Interviewer: The target is a DUF4248 domain-containing protein from Bacteroidaceae: MINGQKEQAEQEFRLRTYKKNELAMMYFPDVSKAAASRNFRRWIRNCPPMMKELDAMGYDKNRQYLLKAEVAVIVKHLGEPF

The starting antibody Fv, numbered sequentially along each chain, is: VH: EVQLVESGGGLVQPGGSLRLSCAASGFTISSHFMSWVRQAPGKGLEWVSVIDIEGSTYYADSVKGRFTISRHNSKNTLYLQMNSLRAEDTAVYYCARQNFTRMVWGQGTTVTVSS VL: DIVMTQSPSFLSASVGDRVTITCRASQGIGNFLAWYQQKPGKAPKLLIYAASIVKSGVPSRFSGSGSGTEFTLTISSLQPEDFATYYCQQQPNKLLRTFGQGTKLEIK

Structure prediction before any mutation:
């Protein structure tokens, strides 16, 4: 059977406010926090439709948190991290 | 335990129709991107269709206009309606939960399109 | 749709060999590429994502590189369990997750 059947009881992903580093680690769990953050920023920056939606809602690239609405846009474009 | 079980495959003549089902357990399908992926005998994997959490649907060019992905949330079941089937649609069809870096796969159901 | 083209389609190699498989995307996809391994009768297994991040539990002999349109999977010293079919898959910013046609790696 596929490995997913034997994964631990999966934590259900919740739409809420997250620290950027926290969400980055959820998307890129197999690298350091620093590497996860760099990859996460790269993936957001290199998805123009997602960046357009984020910019339209006042996304601030310098803010350390992502608002619930911003997380929803990210999940819409990338899928849930788990 | 997360599990996906496909059914509804079979033998059908060209031009015919089939509806595939995928019963999901251990998670709520409406909370995830759900997809169909197929593999023709001796061939590679081919992404077929996806439905997102908002219910929007997307299709590979090879099946657009002939196949329809849908879900029934209260039954926690994903469907693929396949119309105007062609010999090249012969494949094992996998249901999958499509997360960012993971896909959870079912065991597949076989569709054979032959005279 | 973005077309993913793998090279070679078929590769015969011996245990201990260094093996390189190439994937080309029809449009730039940044580092948004995954590599999967599939053995007969089994669902595909994720090896590498974001072009170069090796999934936990995958042996260190597997590595990935590339960006834009050209990507490479390398197995540094082939083991018996590595004989399988390998697929690249685009991951980026899209619900569409198209696969390459596959590279079948067989024992020489």
């Amino acid at each position: 059977m596929i490995n997913g059947q034997k994964e631990q009881a999966e934590q259900e992903f919740r739409l809420r406010t997250y620290k950027k580093n926290e969400l980055a680690m959820m998307y890129f769990p197999d690298v350091s926090k620093a590497a996860a953050s760099r990859n996460f920023r790269r993936w957001i920056r290199n998805c123009p439709p997602m960046m357009k939606e984020l910019d339209a809602m006042g996304y601030d690239k310098n803010r350390q948190y992502l608002l619930k609405a911003e997380v929803a846009v990210i999940v819409k474009h990338l899928g849930e991290p788990f | 335990e997360v599990q996906l079980v496909e059914s509804g495959g079979g033998l059908v003549q060209p031009g015919g129709s089939l509806r595939l089902s995928c019963a999901a357990s251990g998670f709520t399908i409406s909370s995830h991107f759900m997809s169909w992926v197929r593999q023709a005998p001796g061939k590679g994997l081919e992404w077929v269709s996806v439905i997102d959490i908002e219910g929007s649907t997307y299709y590979a060019d090879s099946v657009k206009g002939r196949f329809t992905i849908s879900r029934h949330n209260s039954k926690n079941t994903l469907y693929l309606q396949m119309n105007s089937l062609r010999a090249e649609d012969t494949a094992v069809y996998y249901c999958a939960r499509q997360n960012f870096t993971r896909m959870v796969w079912g065991q597949g159901t076989t569709v054979t399109v032959s005279s | 749709d973005i077309v993913m083209t793998q090279s070679p389609s078929f590769l015969s190699a011996s245990v201990g060999d260094r093996v390189t498989i190439t994937c080309r995307a029809s449009q730039g996809i940044g580092n948004f590429l995954a590599w999967y391994q599939q053995k007969p009768g089994k669902a595909p297994k994720l090896l590498i994502y974001a072009a170069s991040i090796v999934k936990s539990g995958v042996p260190s002999r597997f590595s990935g590189s590339g960006s834009g349109t050209e990507f490479t999977l390398t197995i540094s010293s082939l083991q018996p369990e590595d004989f399988a079919t390998y697929y690249c898959q685009q991951q980026p910013n899209k619900l569409l997750r198209t696969f390459g046609q596959g590279t079948k790696l067989e024992i020489k």

Designer: All structures and binding outcomes here are computed predictions, not measurements.

Interviewer: How would VH p.Asn99Met + VH p.Phe100Val + VL p.Ala50Phe change the interaction?

Designer: It is predicted to weaken. In the starting CDR-H3, VH Asn99 hydrogen-bonds to target Phe82's backbone, and VH Phe100 nestles against target Tyr27, Phe28, Trp43 and Leu78. VL Ala50 also meets that tryptophan. The variant cannot be placed reliably, so the cause is unclear. The start remains the incumbent.

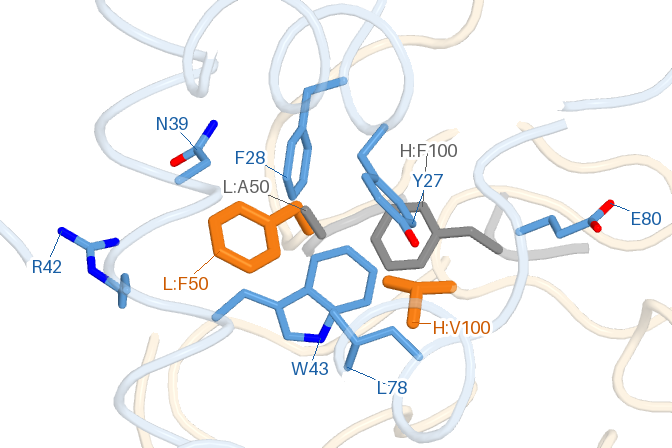
VH p.Phe100Val + VL p.Ala50Phe, old side chains gray and new orange, with target residues including Tyr27, Phe28 and Trp43 in blue. Throughout, dashed lines are the polar contacts of just the one model drawn; the description keeps to bonds found in a majority of the models.

Interviewer: Does VL p.Ala50Ile, in CDR-L2, improve affinity?

Designer: No, predicted affinity drops. Isoleucine reaches target Phe28 as well as Trp43, but VL Asn31 loses target Asn39 and Arg42. The extra bulk may displace neighbouring contacts.

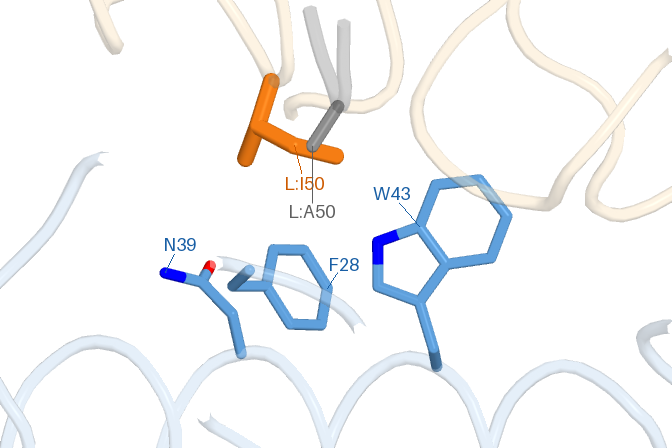
VL p.Ala50Ile beside target Phe28, Asn39 and Trp43.

Interviewer: What would you anticipate from VH p.Ile53Leu + VL p.Asn93His?

Designer: Essentially no predicted change, so the incumbent stays. Both original residues only graze the target. The CDR-H2 leucine now meets target Lys76, and the CDR-L3 histidine hydrogen-bonds to target Asn46's backbone. Losing VL Ser67's bond to target Arg42 may offset these gains.

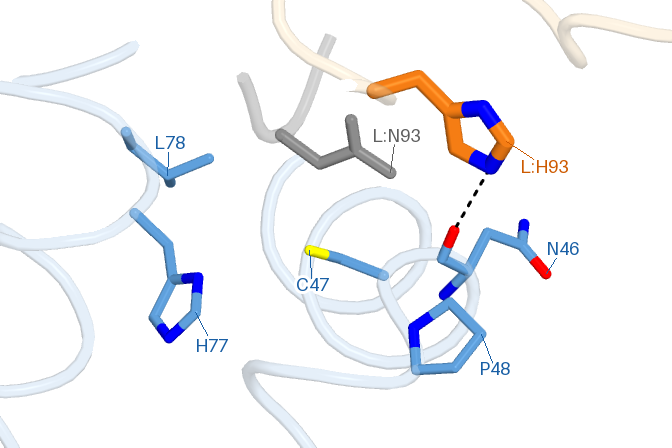
VL p.Asn93His near target Asn46, Cys47 and His77.

Interviewer: How would VH p.Asn99Gln + VL p.Phe32Ile + VL p.Tyr49Phe affect binding?

Designer: Predicted binding weakens greatly. Framework residue VL Tyr49 hydrogen-bonds to target Asp30, and phenylalanine lacks its hydroxyl. That could matter, but the other edits alter residues touching target Phe82, Trp43 and Asn46, and no dependable pose emerges.

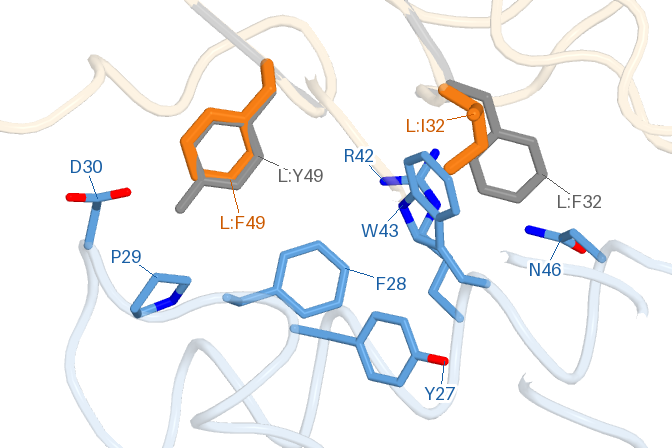
VL p.Tyr49Phe + VL p.Phe32Ile, overlaid on the incumbent's pose, near target Asp30, Trp43 and Asn46.

Interviewer: Is affinity better with VH p.Thr101Asp + VL p.Phe32Ser?

Designer: No, computed affinity falls. In CDR-L1, serine keeps phenylalanine's contact with target Trp43 but loses Asn46. The CDR-H3 aspartate, replacing a threonine without steady contacts, merely brushes target Tyr27 and Pro81. Lost packing or the added charge could be responsible.

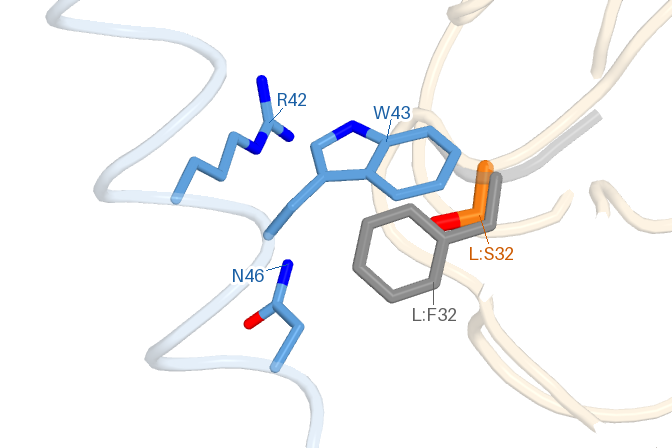
VL p.Phe32Ser with target Arg42, Trp43 and Asn46.

Interviewer: What do you expect from VH p.Ile53Val + VL p.Gly30Val?

Designer: A predicted improvement, making this the incumbent. In CDR-L1, glycine hardly reaches target Arg42, whereas valine rests against Arg42 and Asn46 on the target's helix. VH position 53 loses only glancing contacts. The added packing plausibly helps, though neither edit is isolated.

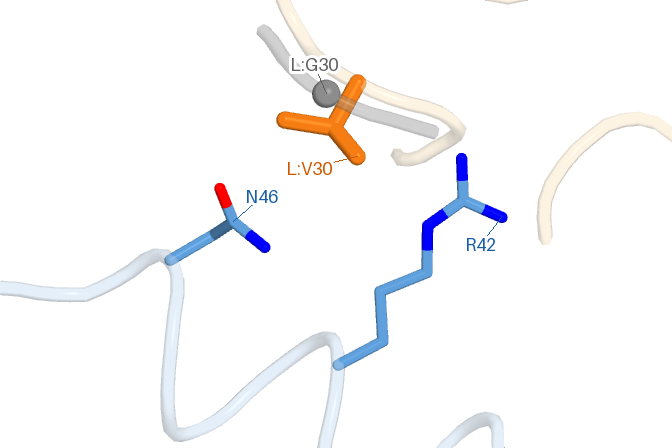
VL p.Gly30Val beside target Arg42 and Asn46.

Interviewer: What would VH p.Phe33Tyr + VH p.Thr101Ser + VL p.Asn31Ser do to the interaction?

Designer: Weaken it, by prediction. The CDR-H1 tyrosine gains a hydrogen bond to target Lys76's backbone, and VH Ser101 finds no steady partner. Shortening VL Asn31 removes hydrogen bonds to target Asn39 and Trp43, which may outweigh the gain.

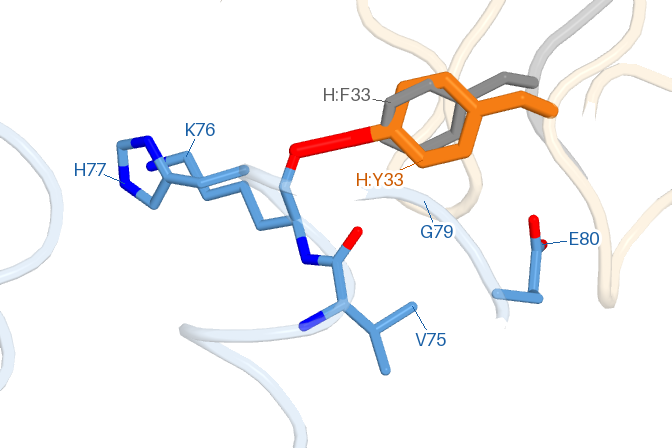
VH p.Phe33Tyr near target Lys76 and Gly79.

Interviewer: Does VH p.Phe100Pro + VL p.Phe32Lys raise affinity?

Designer: No, modelled affinity is about steady, and neither edit is kept. The pose shifts: proline lies against target Tyr27 and Leu78 through Pro81, giving up Phe28 and Trp43. Lysine retains target Trp43 but loses Asn46. New hydrogen bonds from VH His32 and Thr101 to the target's backbone may compensate.

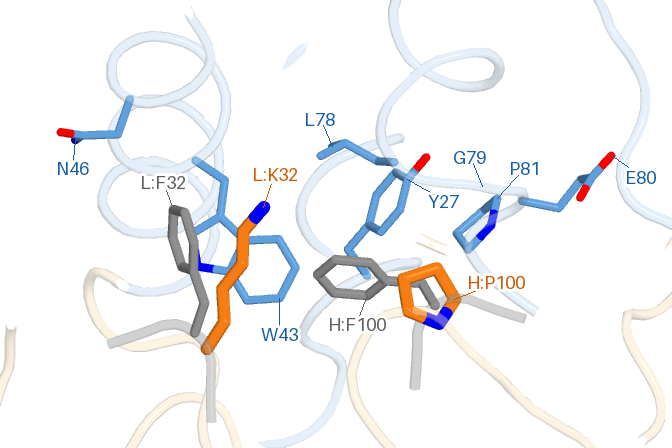
VH p.Phe100Pro + VL p.Phe32Lys among target Tyr27, Trp43, Asn46 and Leu78.

Interviewer: What outcome would you anticipate for VH p.Glu54Asp + VH p.Phe100Pro + VH p.Thr101Ser?

Designer: Better predicted binding, so all three enter the incumbent. Proline sits against target Tyr27 and Trp43. Where threonine only skims the surface, serine hydrogen-bonds to target Tyr27's backbone and contacts Pro29. The shorter CDR-H2 aspartate loses a salt bridge to target Lys76. Proline may shape CDR-H3 so that serine can engage, since the earlier serine beside VH Phe100 does not.

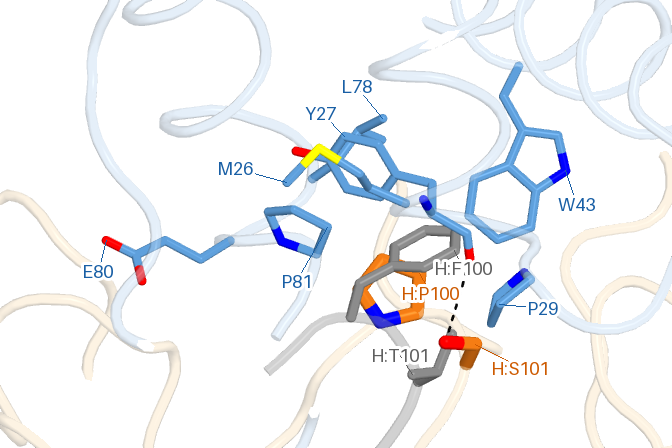
VH p.Phe100Pro + VH p.Thr101Ser with target Tyr27, Pro29 and Trp43.

Interviewer: How would VH p.Ser101Arg change things?

Designer: Modelled binding weakens sharply. Arginine keeps target Pro29 but trades the backbone bond at Tyr27 for one at Pro81, while VH Asn99 loses its bond to target Glu80. The long, charged side chain probably fits poorly.

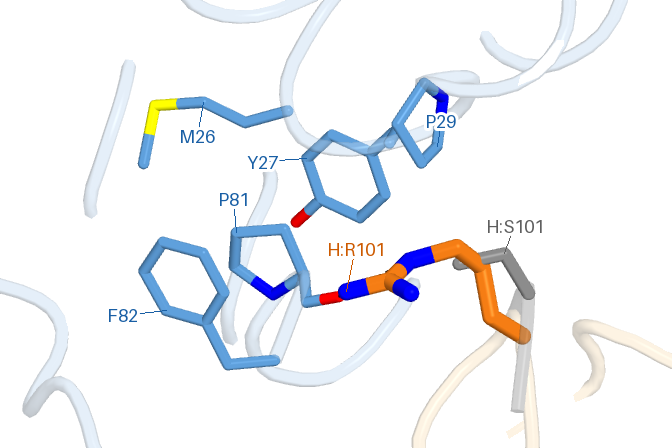
VH p.Ser101Arg near target Tyr27, Pro29 and Pro81.

Interviewer: Does VH p.Arg97Met + VH p.Asn99Arg + VL p.Tyr49Lys improve affinity?

Designer: No, predicted affinity drops steeply. VH Arg97 has no stable target contact, but VH Asn99 bonds to target Glu80's backbone, and VL Tyr49 covers target Phe28 and Asp30. Long, flexible cations may replace these poorly, though there is no trustworthy pose to confirm it.

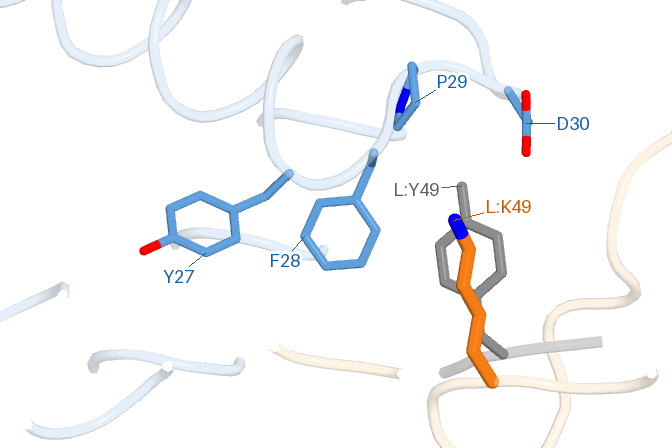
VL p.Tyr49Lys beside target Phe28 and Asp30.

Interviewer: What would you expect of VL p.Phe32Val alone?

Designer: A large predicted decline. Valine still touches target Trp43 but misses Asn46. The pose moves, and VL Asn31 loses target Asn39, Arg42 and Trp43. Phenylalanine's reach seems to brace CDR-L1 against this helix.

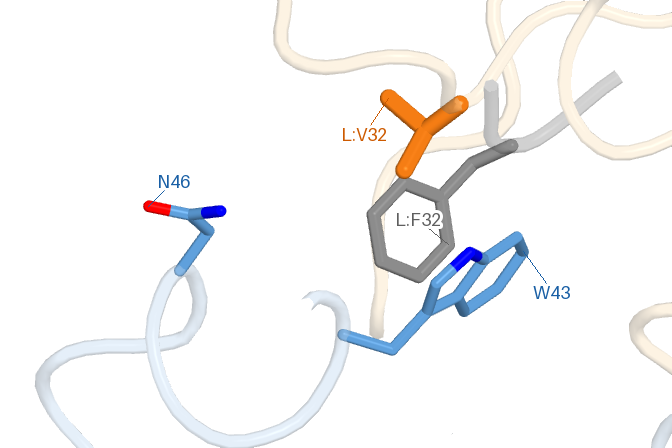
VL p.Phe32Val with target Trp43 and Asn46.

Interviewer: How would VH p.Ser31Gly, in CDR-H1, alter the interaction?

Designer: It is predicted to strengthen, and this variant becomes the incumbent. Serine simply leans on target Glu80, whereas glycine forms a backbone-to-backbone hydrogen bond with it. Removing the side chain probably lets the main chain turn or approach more freely.

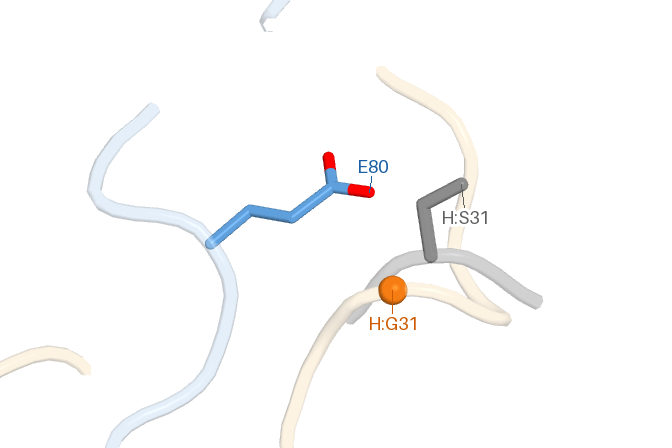
VH p.Ser31Gly beside target Glu80.

Interviewer: Is affinity higher with VH p.Val53Trp + VH p.Ser101Trp + VL p.Tyr49Met?

Designer: No, computed affinity is far lower. Tryptophans replace small residues lying against target Lys76 and Pro29, and methionine cannot reproduce tyrosine's hydrogen bonds to target Asp30. Crowding and lost bonds are plausible causes, but the variant's placement is uncertain.

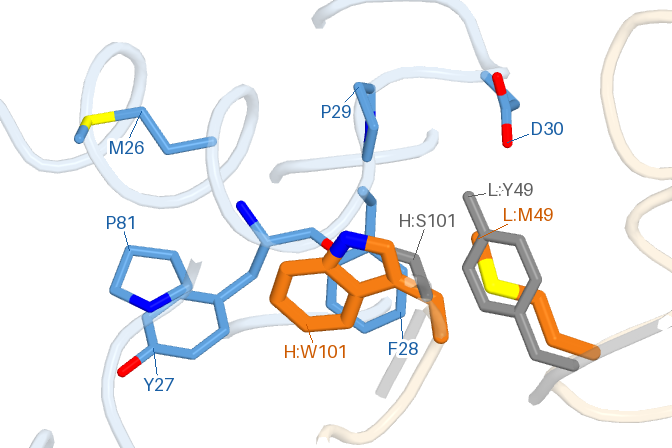
VH p.Ser101Trp + VL p.Tyr49Met near target Tyr27, Pro29 and Asp30.

Interviewer: What do you anticipate from VH p.Ser101Thr?

Designer: A large decline in predicted binding. Threonine keeps the backbone bond and adds packing against target Tyr27 and Phe28. However, VH Pro100 loses target Tyr27, VH Arg102 loses target Pro29, and VL Ala50 loses target Trp43. One extra methyl apparently unseats the neighbours.

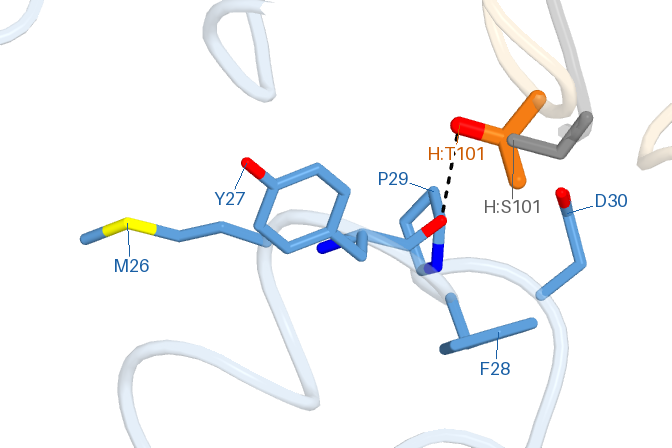
VH p.Ser101Thr with target Tyr27, Phe28 and Pro29.

Interviewer: How would VL p.Tyr49Phe + VL p.Ile53His affect binding?

Designer: Predicted binding is much weaker. The tyrosine hydroxyl facing target Asp30 disappears, and a more polar ring replaces the CDR-L2 isoleucine covering target Phe28, Asp30 and Val31. Either could hurt, and no reliable pose distinguishes them.

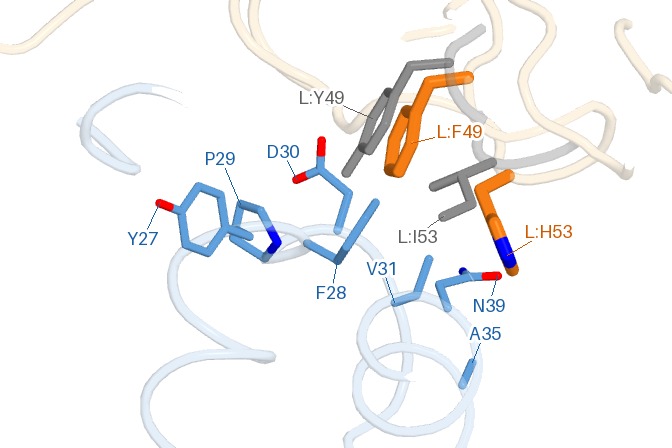
VL p.Tyr49Phe + VL p.Ile53His near target Phe28, Asp30 and Val31.

Interviewer: Which design is best overall?

Designer: The incumbent carrying VH p.Ser31Gly + VH p.Ile53Val + VH p.Glu54Asp + VH p.Phe100Pro + VH p.Thr101Ser + VL p.Gly30Val. Its interface is confidently modelled, and it is predicted to bind far better than the start.

Its sequence is: VH: EVQLVESGGGLVQPGGSLRLSCAASGFTISGHFMSWVRQAPGKGLEWVSVIDVDGSTYYADSVKGRFTISRHNSKNTLYLQMNSLRAEDTAVYYCARQNPSRMVWGQGTTVTVSS VL: DIVMTQSPSFLSASVGDRVTITCRASQGIVNFLAWYQQKPGKAPKLLIYAASIVKSGVPSRFSGSGSGTEFTLTISSLQPEDFATYYCQQQPNKLLRTFGQGTKLEIK

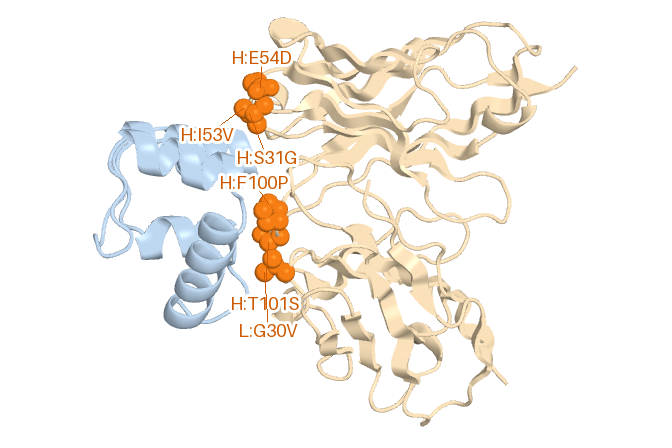
The final complex, target pale blue and binder pale orange, with side chains differing from the start as orange spheres.

Interviewer: What does this target want from a binder?

Designer: The predictions favor a close fit around target Trp43 and its helix: valine at VL 30, hydrogen-bonding asparagine at VL 31, phenylalanine at VL 32 and a small alanine at VL 50. Around target Phe28 and Asp30, they favor keeping VL Tyr49's ring and hydroxyl and the nonpolar VL Ile53, though neither is edited alone.

In VH, they favor Pro100 with a small, hydrogen-bonding Ser101 against target Tyr27 and Pro29, while VH Gly31 and Asn99 bond to the backbone around target Glu80.

They disfavor anything larger than serine at VH 101 beside that proline, bulk at VL 50, and short replacements at VL 32. Even an edit that adds contacts can lower predicted binding when its neighbours lose theirs.